A lysine on one of the target's strands, with acidic side chains nearby and an aromatic patch beside it, is the most distinctive residue of this site. The target is a peptidase M20 dimerisation domain-containing protein from Penicillium, possibly just one domain of it. The binder is a helical miniprotein of 83 residues. All structures and binding effects described here come from computation, and none has been measured.

Target sequence: MGYTHYFEVKNPKTSEWQTAWSQLVQDVPKIVEAAGIDISGPSLDEDIVTPLLADTKKGIGLNGVGSDGAHETLLIEPKNWEDLNFCKTERKEYDEVVTCVLLRAFMLAPENFSVSSDGYWDEWNEGKDLYQRLWPQDEIRCPLPDEGEEDEVDMVEE

Starting binder: MSRRRLKKEIRFIIIRIKVRIKQINKLIKRLKEAIEELEKGKNKKEKKKEIIYIIKQIQKALKQLEEDIEELIEAIYEYLKSQ

Here is the predicted structure of the unmutated complex.
């Protein structure tokens, strides 16, 4: 079964989002370095490593490396702000980098960045731990809209 | 997984499939344009490399689409079984 995270930018022309975007681009290399995992830039071939893409005009682009580490490239592109975007990581090692990047975008601009996931919030622990190492003073908020409602409805199942 | 979670999963898989089809159509359009540009000018090795790269992008998108369809089948099976 695949494992996919979804995201969307709302009201991208606001100063709130533009400021957050600039900061996110600067933070992606910090996240990648802190993770200590083999990370490539955009990749069509899992055996070919490209430079990490983190540029305010071109966007953010990253993937894992190799057949065991890579799957879908995470792309966050200025041209597609308002489209639904997604990254299928297949739970590979780079998933924690993807979730940390998405969490960072949400934390920088929670009114502008929407996140959903095939995973529950407790499946984001590696991404949360990575985030916490870099920004220990931030109080992490759950970006997943259904996690707050889960206690009311799904707890009675089976 | 709850029926509600399965239904949400199915909806998102369908959305992913639609988005990937849109991406593939855009890649096909770029491929046509690249071929037309190659035919108009002197053959440049860079244009030929671009065409090959676009074809590889289409191949990757098709592999991801096939995976999405397999996920959809599994999710629908589980949803129907839970009735």
């Amino acid at each position: 079964m695949g494992y996919t995270h979804y995201f969307e930018v709302k009201n991208p022309k606001t100063s709130e989002w533009q400021t957050a975007w600039s900061q996110l681009v600067q933070d992606v290399p910090k996240i990648v370095e802190a993770a200590g995992i083999d990370i490539s830039g955009p990749s069509l071939d899992e055996d070919i490593v490209t430079p990490l893409l983190a540029d305010t005009k071109k966007g953010i682009g990253l993937n894992g490396v190799g057949s065991d580490g890579a799957h879908e490239t995470l792309l966050i592109e200025p041209k597609n702000w308002e489209d639904l975007n997604f990254c299928k990581t297949e739970r590979k090692e780079y998933d924690e980098v993807v979730t940390c990047v998405l969490l960072r975008a949400f934390m920088l601009a929670p009114e502008n960045f929407s996140v959903s996931s095939d995973g529950y919030w407790d499946e984001w622990n590696e991404g949360k731990d990575l985030y916490q190492r870099l920004w220990p003073q931030d109080e992490i908020r759950c970006p997943l809209p259904d996690e707050g409602e889960e206690d009311e409805v799904d707890m009675v199942e089976e | 997984m709850s029926r509600r979670r399965l239904k949400k999963e199915i909806r998102f898989i369908i959305i992913r499939i639609k988005v990937r089809i849109k991406q593939i159509n855009k890649l096909i359009k770029r491929l046509k344009e690249a071929i037309e540009e190659l035919e108009k000018g002197k053959n440049k090795k860079e244009k030929k490399k671009e065409i090959i790269y676009i074809i590889k992008q289409i191949q990757k998108a098709l592999k991801q689409l096939e995976e999405d369809i397999e996920e959809l089948i599994e999710a629908i099976y589980e949803y129907l079984k839970s009735q």

The lysine is the target's Lys88, and the patch is formed by its Tyr6 and Phe86. In the starting model, the binder's first helix lies across the patch, while its second runs from the target's Leu44 past Lys88 to the N-terminus. Each mutant is made from the best design so far, called the parent, and compared with it.

## Mutant 1: position 19

Against the target, the p.Val19Ala mutant is predicted to perform worse than the parent. Val19, on the binder's first helix, packs against the target's Phe86. Alanine still reaches that ring, but its lone methyl group presumably covers less of it. The binder's Lys22 and Lys26 gain salt bridges to the target's Asp83, evidently without making up the difference. Valine stays.

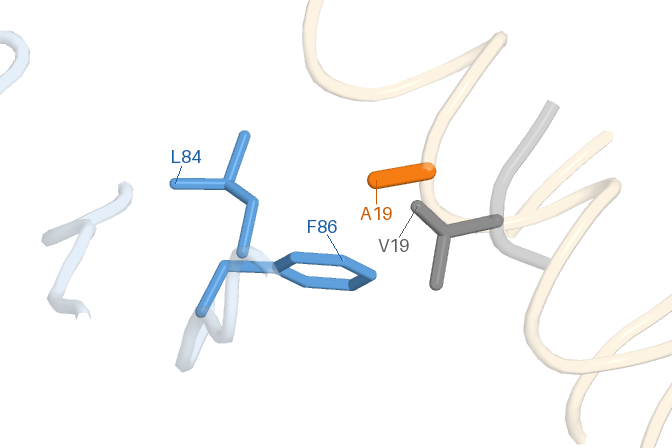
The p.Val19Ala substitution beside the target's Leu84 and Phe86, with the old side chain in gray, the new one in orange and target residues in blue. These views use one predicted model apiece and draw its polar contacts as dashes; the description keeps to bonds found in a majority of the models.

## Mutant 2: position 57

With p.Gln57Leu, the modelled complex holds together about as well as before. Gln57, on the binder's second helix, rests against the target's Leu44, and leucine does the same. Pairing hydrophobic side chains often helps, but glutamine's methylene groups may already supply what this loop residue can use. Small contact changes elsewhere bring no net gain, and the parent is kept.

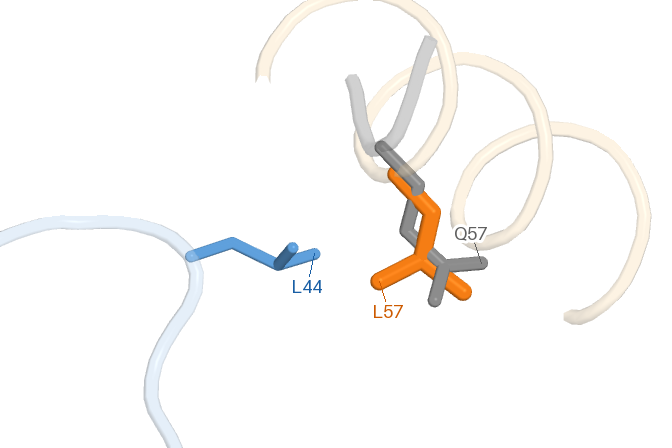
The p.Gln57Leu substitution next to the target's Leu44.

## Mutant 3: position 16

For p.Arg16Val, predicted binding moves sharply downward. Arg16, on the binder's first helix, lies across the target's Thr4, Tyr6 and Phe86 and hydrogen-bonds to Tyr6, although its charge sits close to that of Lys88. The mutant has no reliable placement on the target, so there are no new contacts to read. Valine may be too short to span the patch, and branching at the beta carbon suits a helix poorly. The substitution is dropped.

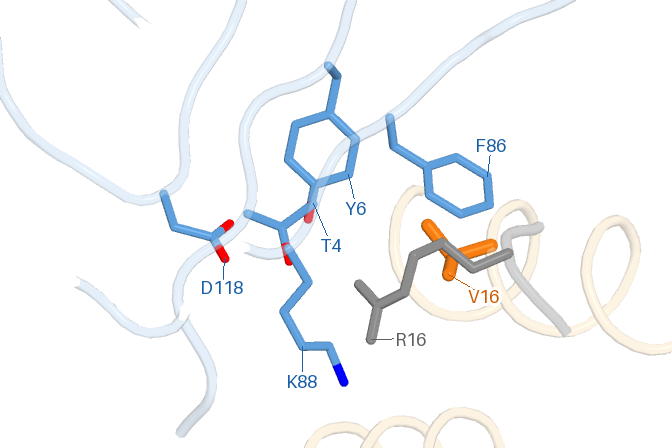
The p.Arg16Val substitution, shown with the target's Thr4, Tyr6, Phe86 and Lys88.

## Mutant 4: position 12

What p.Phe12Asn does, basically, is boost predicted binding. Phe12, on the binder's first helix, packs against the target's Tyr6 and Leu84. Asparagine keeps the Tyr6 contact, gives up Leu84 and hydrogen-bonds to the target's Asp118.

The binder also shifts. Its Lys8 now bonds to the backbone of the target's Ser117, and its Arg5 forms a salt bridge with the target's Glu123, at the price of approaching the like-charged Arg91. A small amide plausibly suits this polar edge of the patch better than a bulky ring, though the gain may belong to the new seating as a whole. This mutant becomes the parent.

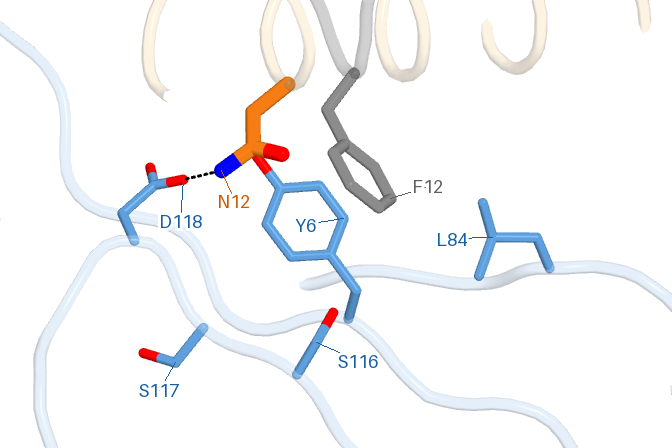
The p.Phe12Asn substitution among the target's Tyr6, Leu84, Ser117 and Asp118.

## Mutant 5: position 8

For p.Lys8Leu, the model expects binding to hold. Lys8, on the binder's first helix, bonds to the target's Ser117 backbone and pairs with its Glu147, whereas leucine finds no lasting partner. The bond from binder Asn12 to target Asp118 also goes, as does the salt bridge from binder Arg5 to target Glu123, though Arg5 escapes the repulsion of the target's Arg91. The contacts do not readily explain so little change, and they warn against crediting the previous gain to any one bond. Lysine is retained.

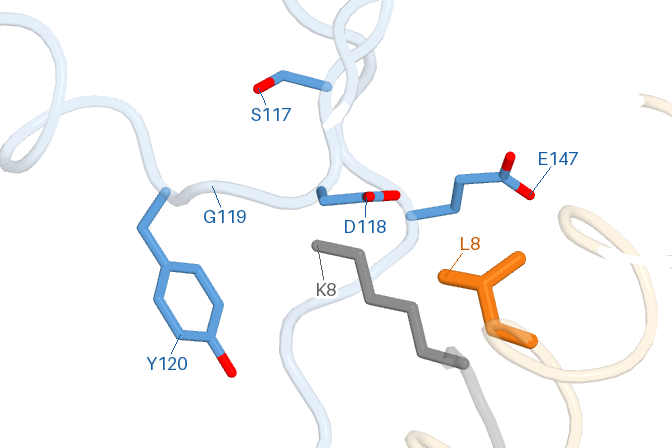
The p.Lys8Leu substitution near the target's Ser117, Asp118, Tyr120 and Glu147.

## Mutant 6: position 4

In terms of predicted binding, p.Arg4His leaves the binder on par with the parent. Arg4, near the start of the binder's first helix, only grazes the target's Glu150 and Asp151. Histidine packs against both and hydrogen-bonds to Asp151. These residues belong to the target's acidic tail, which may be too mobile and exposed to reward a closer contact. The parent is unchanged.

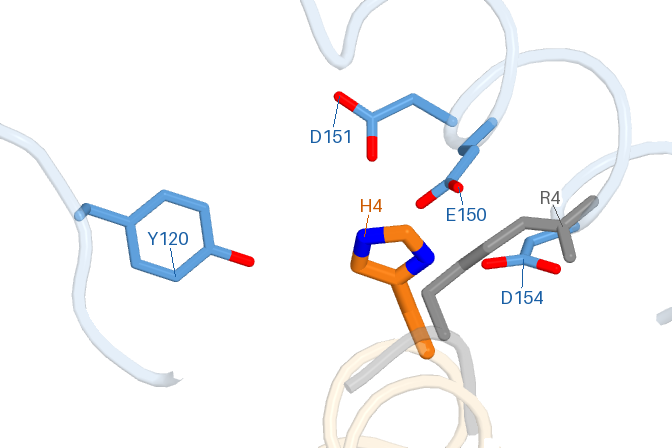
The p.Arg4His substitution beside the target's Glu150 and Asp151.

## Mutant 7: position 68

The p.Asp68Thr mutant is predicted to do worse against the target than the parent. Asp68, on the binder's second helix, forms a salt bridge with the target's Lys88. Threonine is uncharged and keeps no steady hold on the target. The neighbouring binder residue Glu67 also loses its links to the target's Lys88 and His71, so the aspartate probably helps seat this stretch of helix as well as supplying charge. Aspartate stays.

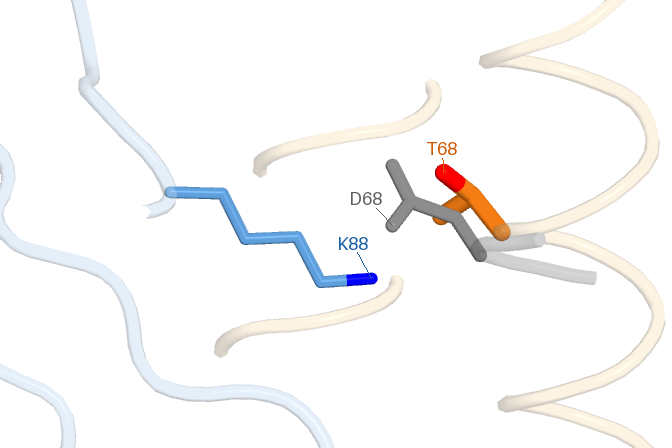
The p.Asp68Thr substitution facing the target's Lys88.

## Mutant 8: position 64

With p.Gln64Ser, the complex is expected to remain about as stable as before. In this parent, Gln64 on the binder's second helix merely brushes the target's Glu72 and Lys88, and serine brushes only Glu72. There seems to be little to lose by shortening it. The bond from binder Glu67 to target His71 disappears here too, with no evident cost. The parent is kept.

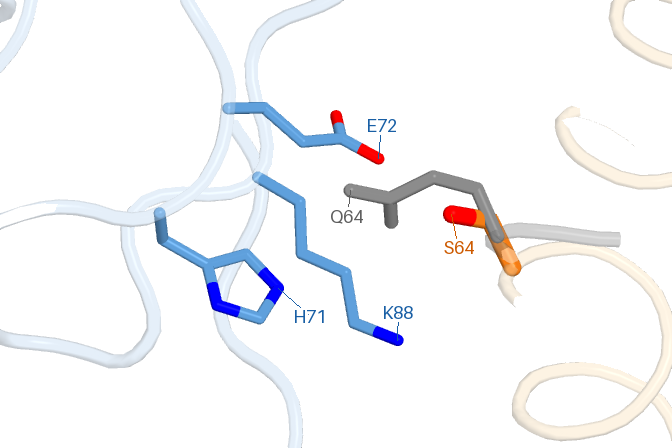
The p.Gln64Ser substitution near the target's His71, Glu72 and Lys88.

## Mutant 9: positions 16 and 68

For p.Arg16Ser + p.Asp68His, the predicted direction of binding is steeply downward. In the parent, the binder's Arg16 covers the aromatic patch and also pairs with the target's Asp118, while the binder's Asp68 pairs with the target's Lys88. The mutant cannot be placed with confidence. Serine is presumably too small for the patch, and histidine lacks the negative charge. Both positions have proved sensitive alone, so the loss cannot be assigned to either, and neither substitution is kept.

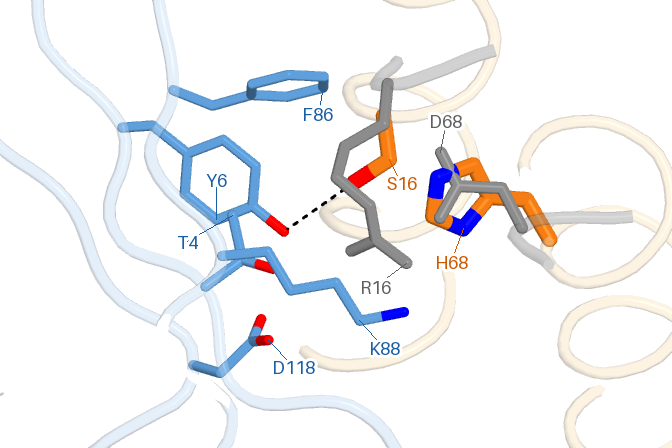
The p.Arg16Ser + p.Asp68His substitutions, shown with the target's Tyr6, Phe86, Lys88 and Asp118.

## Mutant 10: positions 5 and 67

The basic effect of p.Arg5Tyr + p.Glu67Met is to reduce predicted binding. On the binder's first helix, Tyr5 keeps arginine's packing against the target's Tyr120 but loses the salt bridge to its Glu123. On the second, Met67 only skims the target's His71 and Lys88, with which glutamate made a hydrogen bond and a salt bridge. Each substitution also removes a like-charge pairing, with the target's Arg91 and Glu90 respectively, but apparently that is not enough. Their separate effects are unknown, and both are dropped.

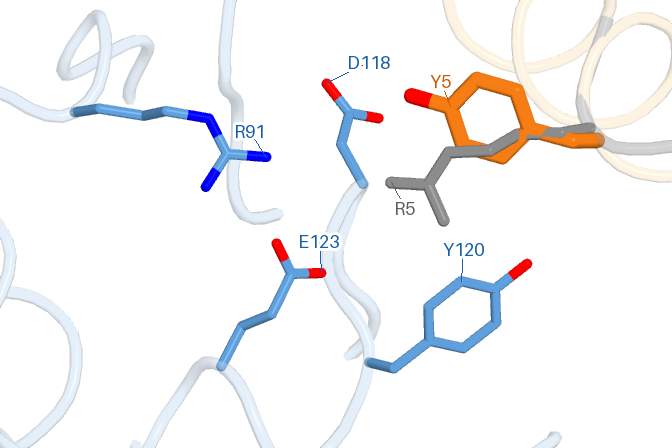
The p.Arg5Tyr substitution among the target's Arg91, Tyr120 and Glu123.

## Mutant 11: position 71

For p.Glu71Ala, the model expects binding to fall. Glu71, on the binder's second helix, packs against the target's Met1, hydrogen-bonds to the Gly2 backbone and forms a salt bridge with Lys88. Alanine does none of this. Glutamate's length and charge seem to let it tie the target's N-terminus to the lysine, which outweighs lying near the target's Glu90. Glutamate stays.

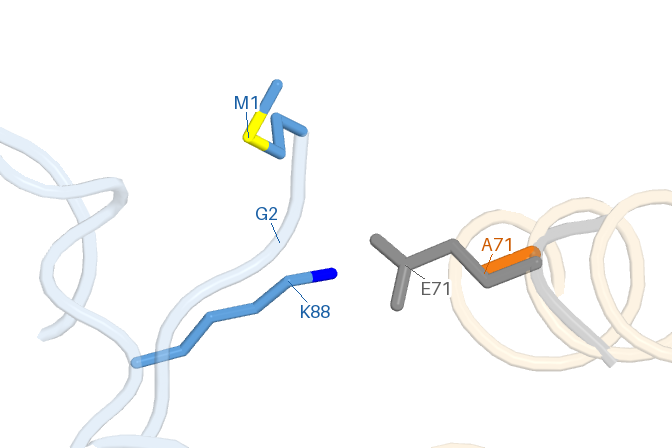
The p.Glu71Ala substitution beside the target's Met1, Gly2 and Lys88.

## Mutant 12: positions 56 and 68

In predicted binding, p.Lys56Gln + p.Asp68Glu makes the binder far inferior to the parent. Both sit on the binder's second helix. Lys56 hardly reaches the target's Leu44, and glutamine loses even that. Glu68 keeps aspartate's charge, yet only grazes the target's Phe86 and Lys88 and forms no salt bridge. The binder's Glu67 lets go of Lys88 too. The extra methylene at 68 is the likelier cause, since it could misplace the carboxylate, but it is not tested alone. The parent stands.

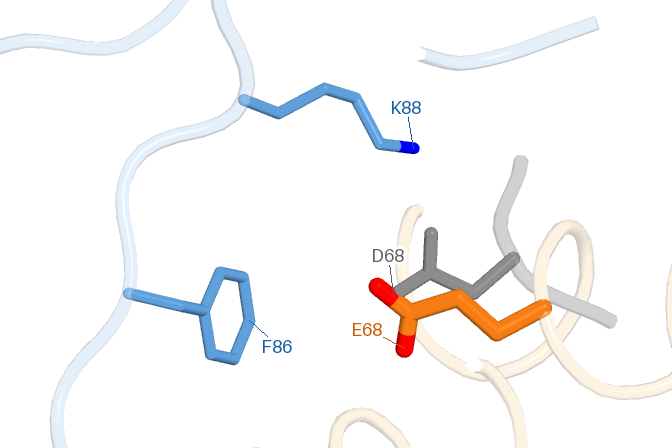
The p.Asp68Glu substitution next to the target's Phe86 and Lys88.

## Mutant 13: position 8

Against the target, the p.Lys8Val mutant is predicted to perform on par with the parent. Like leucine before it, valine gives up the binder lysine's bonds to the target's Ser117 and Glu147, and the same neighbouring contacts change. The agreement suggests that these probably exposed bonds add little overall, as water competes well for such partners. Lysine is again retained.

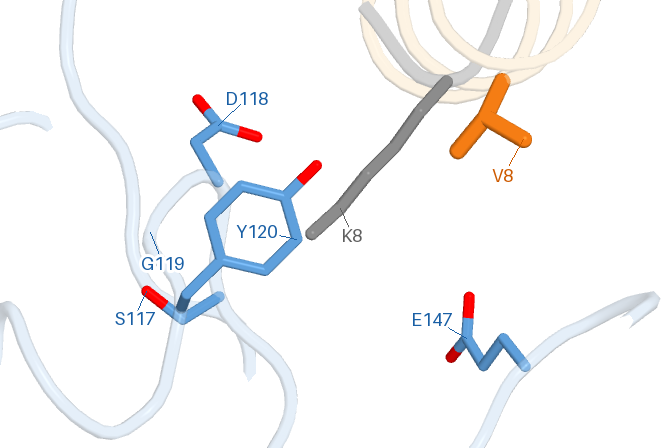
The p.Lys8Val substitution near the target's Ser117, Asp118, Tyr120 and Glu147.

## Mutant 14: positions 67 and 68

Owing to p.Glu67Gln + p.Asp68Glu, the modelled complex weakens greatly. Both binder residues lose their salt bridges to the target's Lys88 and now barely reach it, and position 67 also loses its bond to the target's His71. Glutamate at 68 has thus accompanied a large loss with different partner substitutions. That strengthens, without proving, the inference that side-chain length matters here as well as charge. Neither substitution is carried forward.

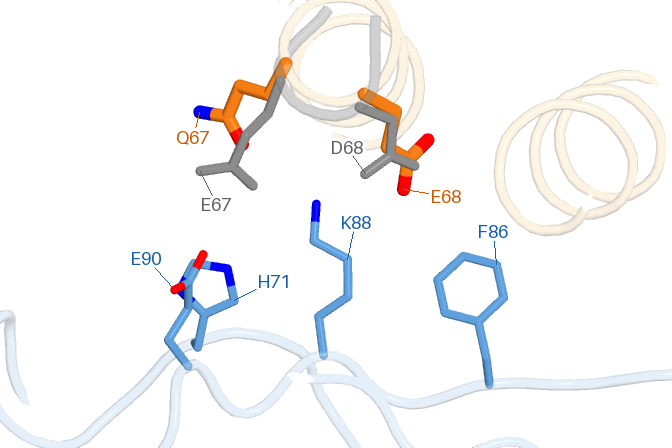
The p.Glu67Gln + p.Asp68Glu substitutions among the target's His71, Phe86, Lys88 and Glu90.

## Mutant 15: positions 9 and 16

For p.Glu9Leu + p.Arg16Leu, predicted binding moves upward. Both lie on the binder's first helix. Leu9 packs against the target's Met1, as glutamate did, but offers it a hydrophobic surface. Leu16 keeps the packing on the target's Tyr6 and Phe86, gives up Thr4 and the polar bonds to Tyr6 and Asp118, and takes a positive charge away from Lys88.

Set beside valine and serine, leucine suggests that position 16 needs enough hydrocarbon reach to cover the rings, which arginine's stem also provides. Elsewhere, the binder's Asn12 gains a backbone hydrogen bond with the target's Tyr6, and its Gln23 settles on the target's Phe86. The binder's Glu67 loses its bonds to the target's His71 and Lys88, so these appear dispensable. Neither leucine can be credited alone, and both pass into the new parent.

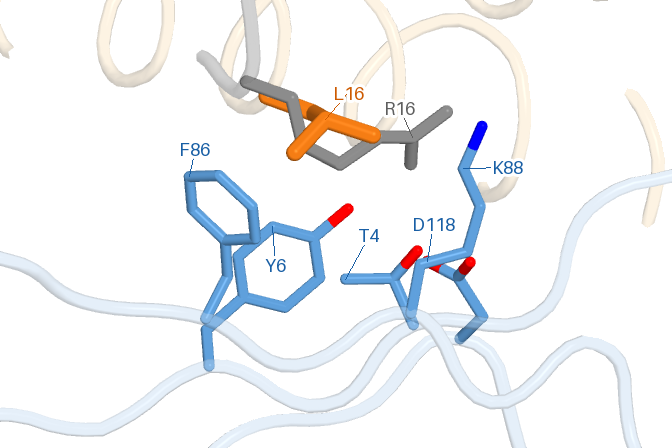
The p.Arg16Leu substitution over the target's Thr4, Tyr6, Phe86 and Lys88.

## Mutant 16: positions 19 and 60

What p.Val19Tyr + p.Lys60Ala does, in essence, is leave predicted binding as it was. The binder's Tyr19 packs against the target's Leu84 and Phe86, as valine does in this parent. Its Ala60 loses lysine's hydrogen bonds to the backbone of the target's Ser43 and Leu44, and most of the packing on Leu44. Meanwhile the binder's Gln64 gains bonds to the target's His71 and Lys88. The substitutions may each be neutral or may cancel out, and the parent is kept.

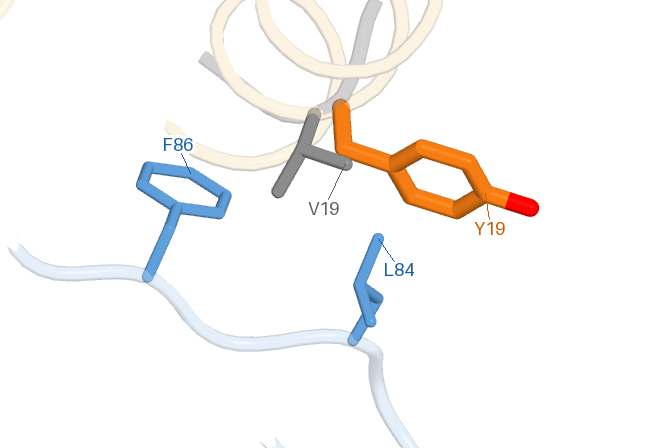
The p.Val19Tyr substitution beside the target's Leu84 and Phe86.

## What the predictions favor

The best design is mutant 15, which carries p.Glu9Leu + p.Phe12Asn + p.Arg16Leu. Its interface is modelled with confidence, and it is predicted to bind far better than the starting design.

Final binder: MSRRRLKKLIRNIIILIKVRIKQINKLIKRLKEAIEELEKGKNKKEKKKEIIYIIKQIQKALKQLEEDIEELIEAIYEYLKSQ

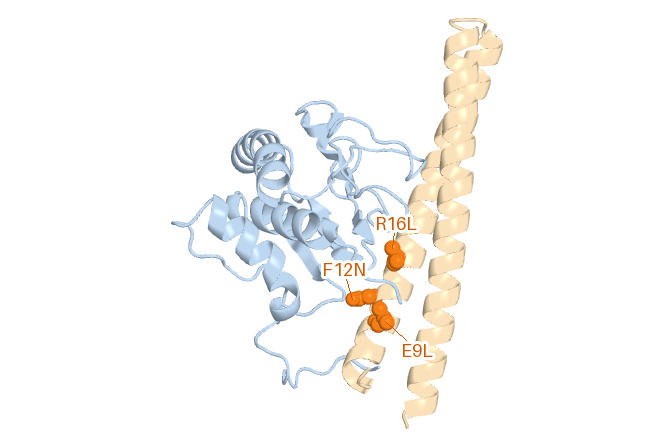
The whole final complex, with the target in pale blue, the binder in pale orange and the side chains that differ from the start as orange spheres.

On the binder's first helix, the predictions favor hydrophobic cover for the target's Tyr6, Leu84 and Phe86. That means leucine at 16, supported so far only together with leucine at 9 against the target's Met1, and something larger than alanine at 19. At 12, on the polar border by the target's Ser117 and Asp118, they prefer asparagine to phenylalanine.

On the second helix, they favor well-placed acids around the target's Lys88: aspartate at 68, and glutamate at 71, where it also reaches the target's N-terminus. Binder positions 4, 8, 57 and 64 tolerate the substitutions tried but gain nothing from them, while the roles of 5, 56, 60 and 67 are never isolated.

The changes to avoid, on these predictions, are short side chains at 16, alanine at 19 or 71, and replacing the aspartate at 68, probably even with glutamate.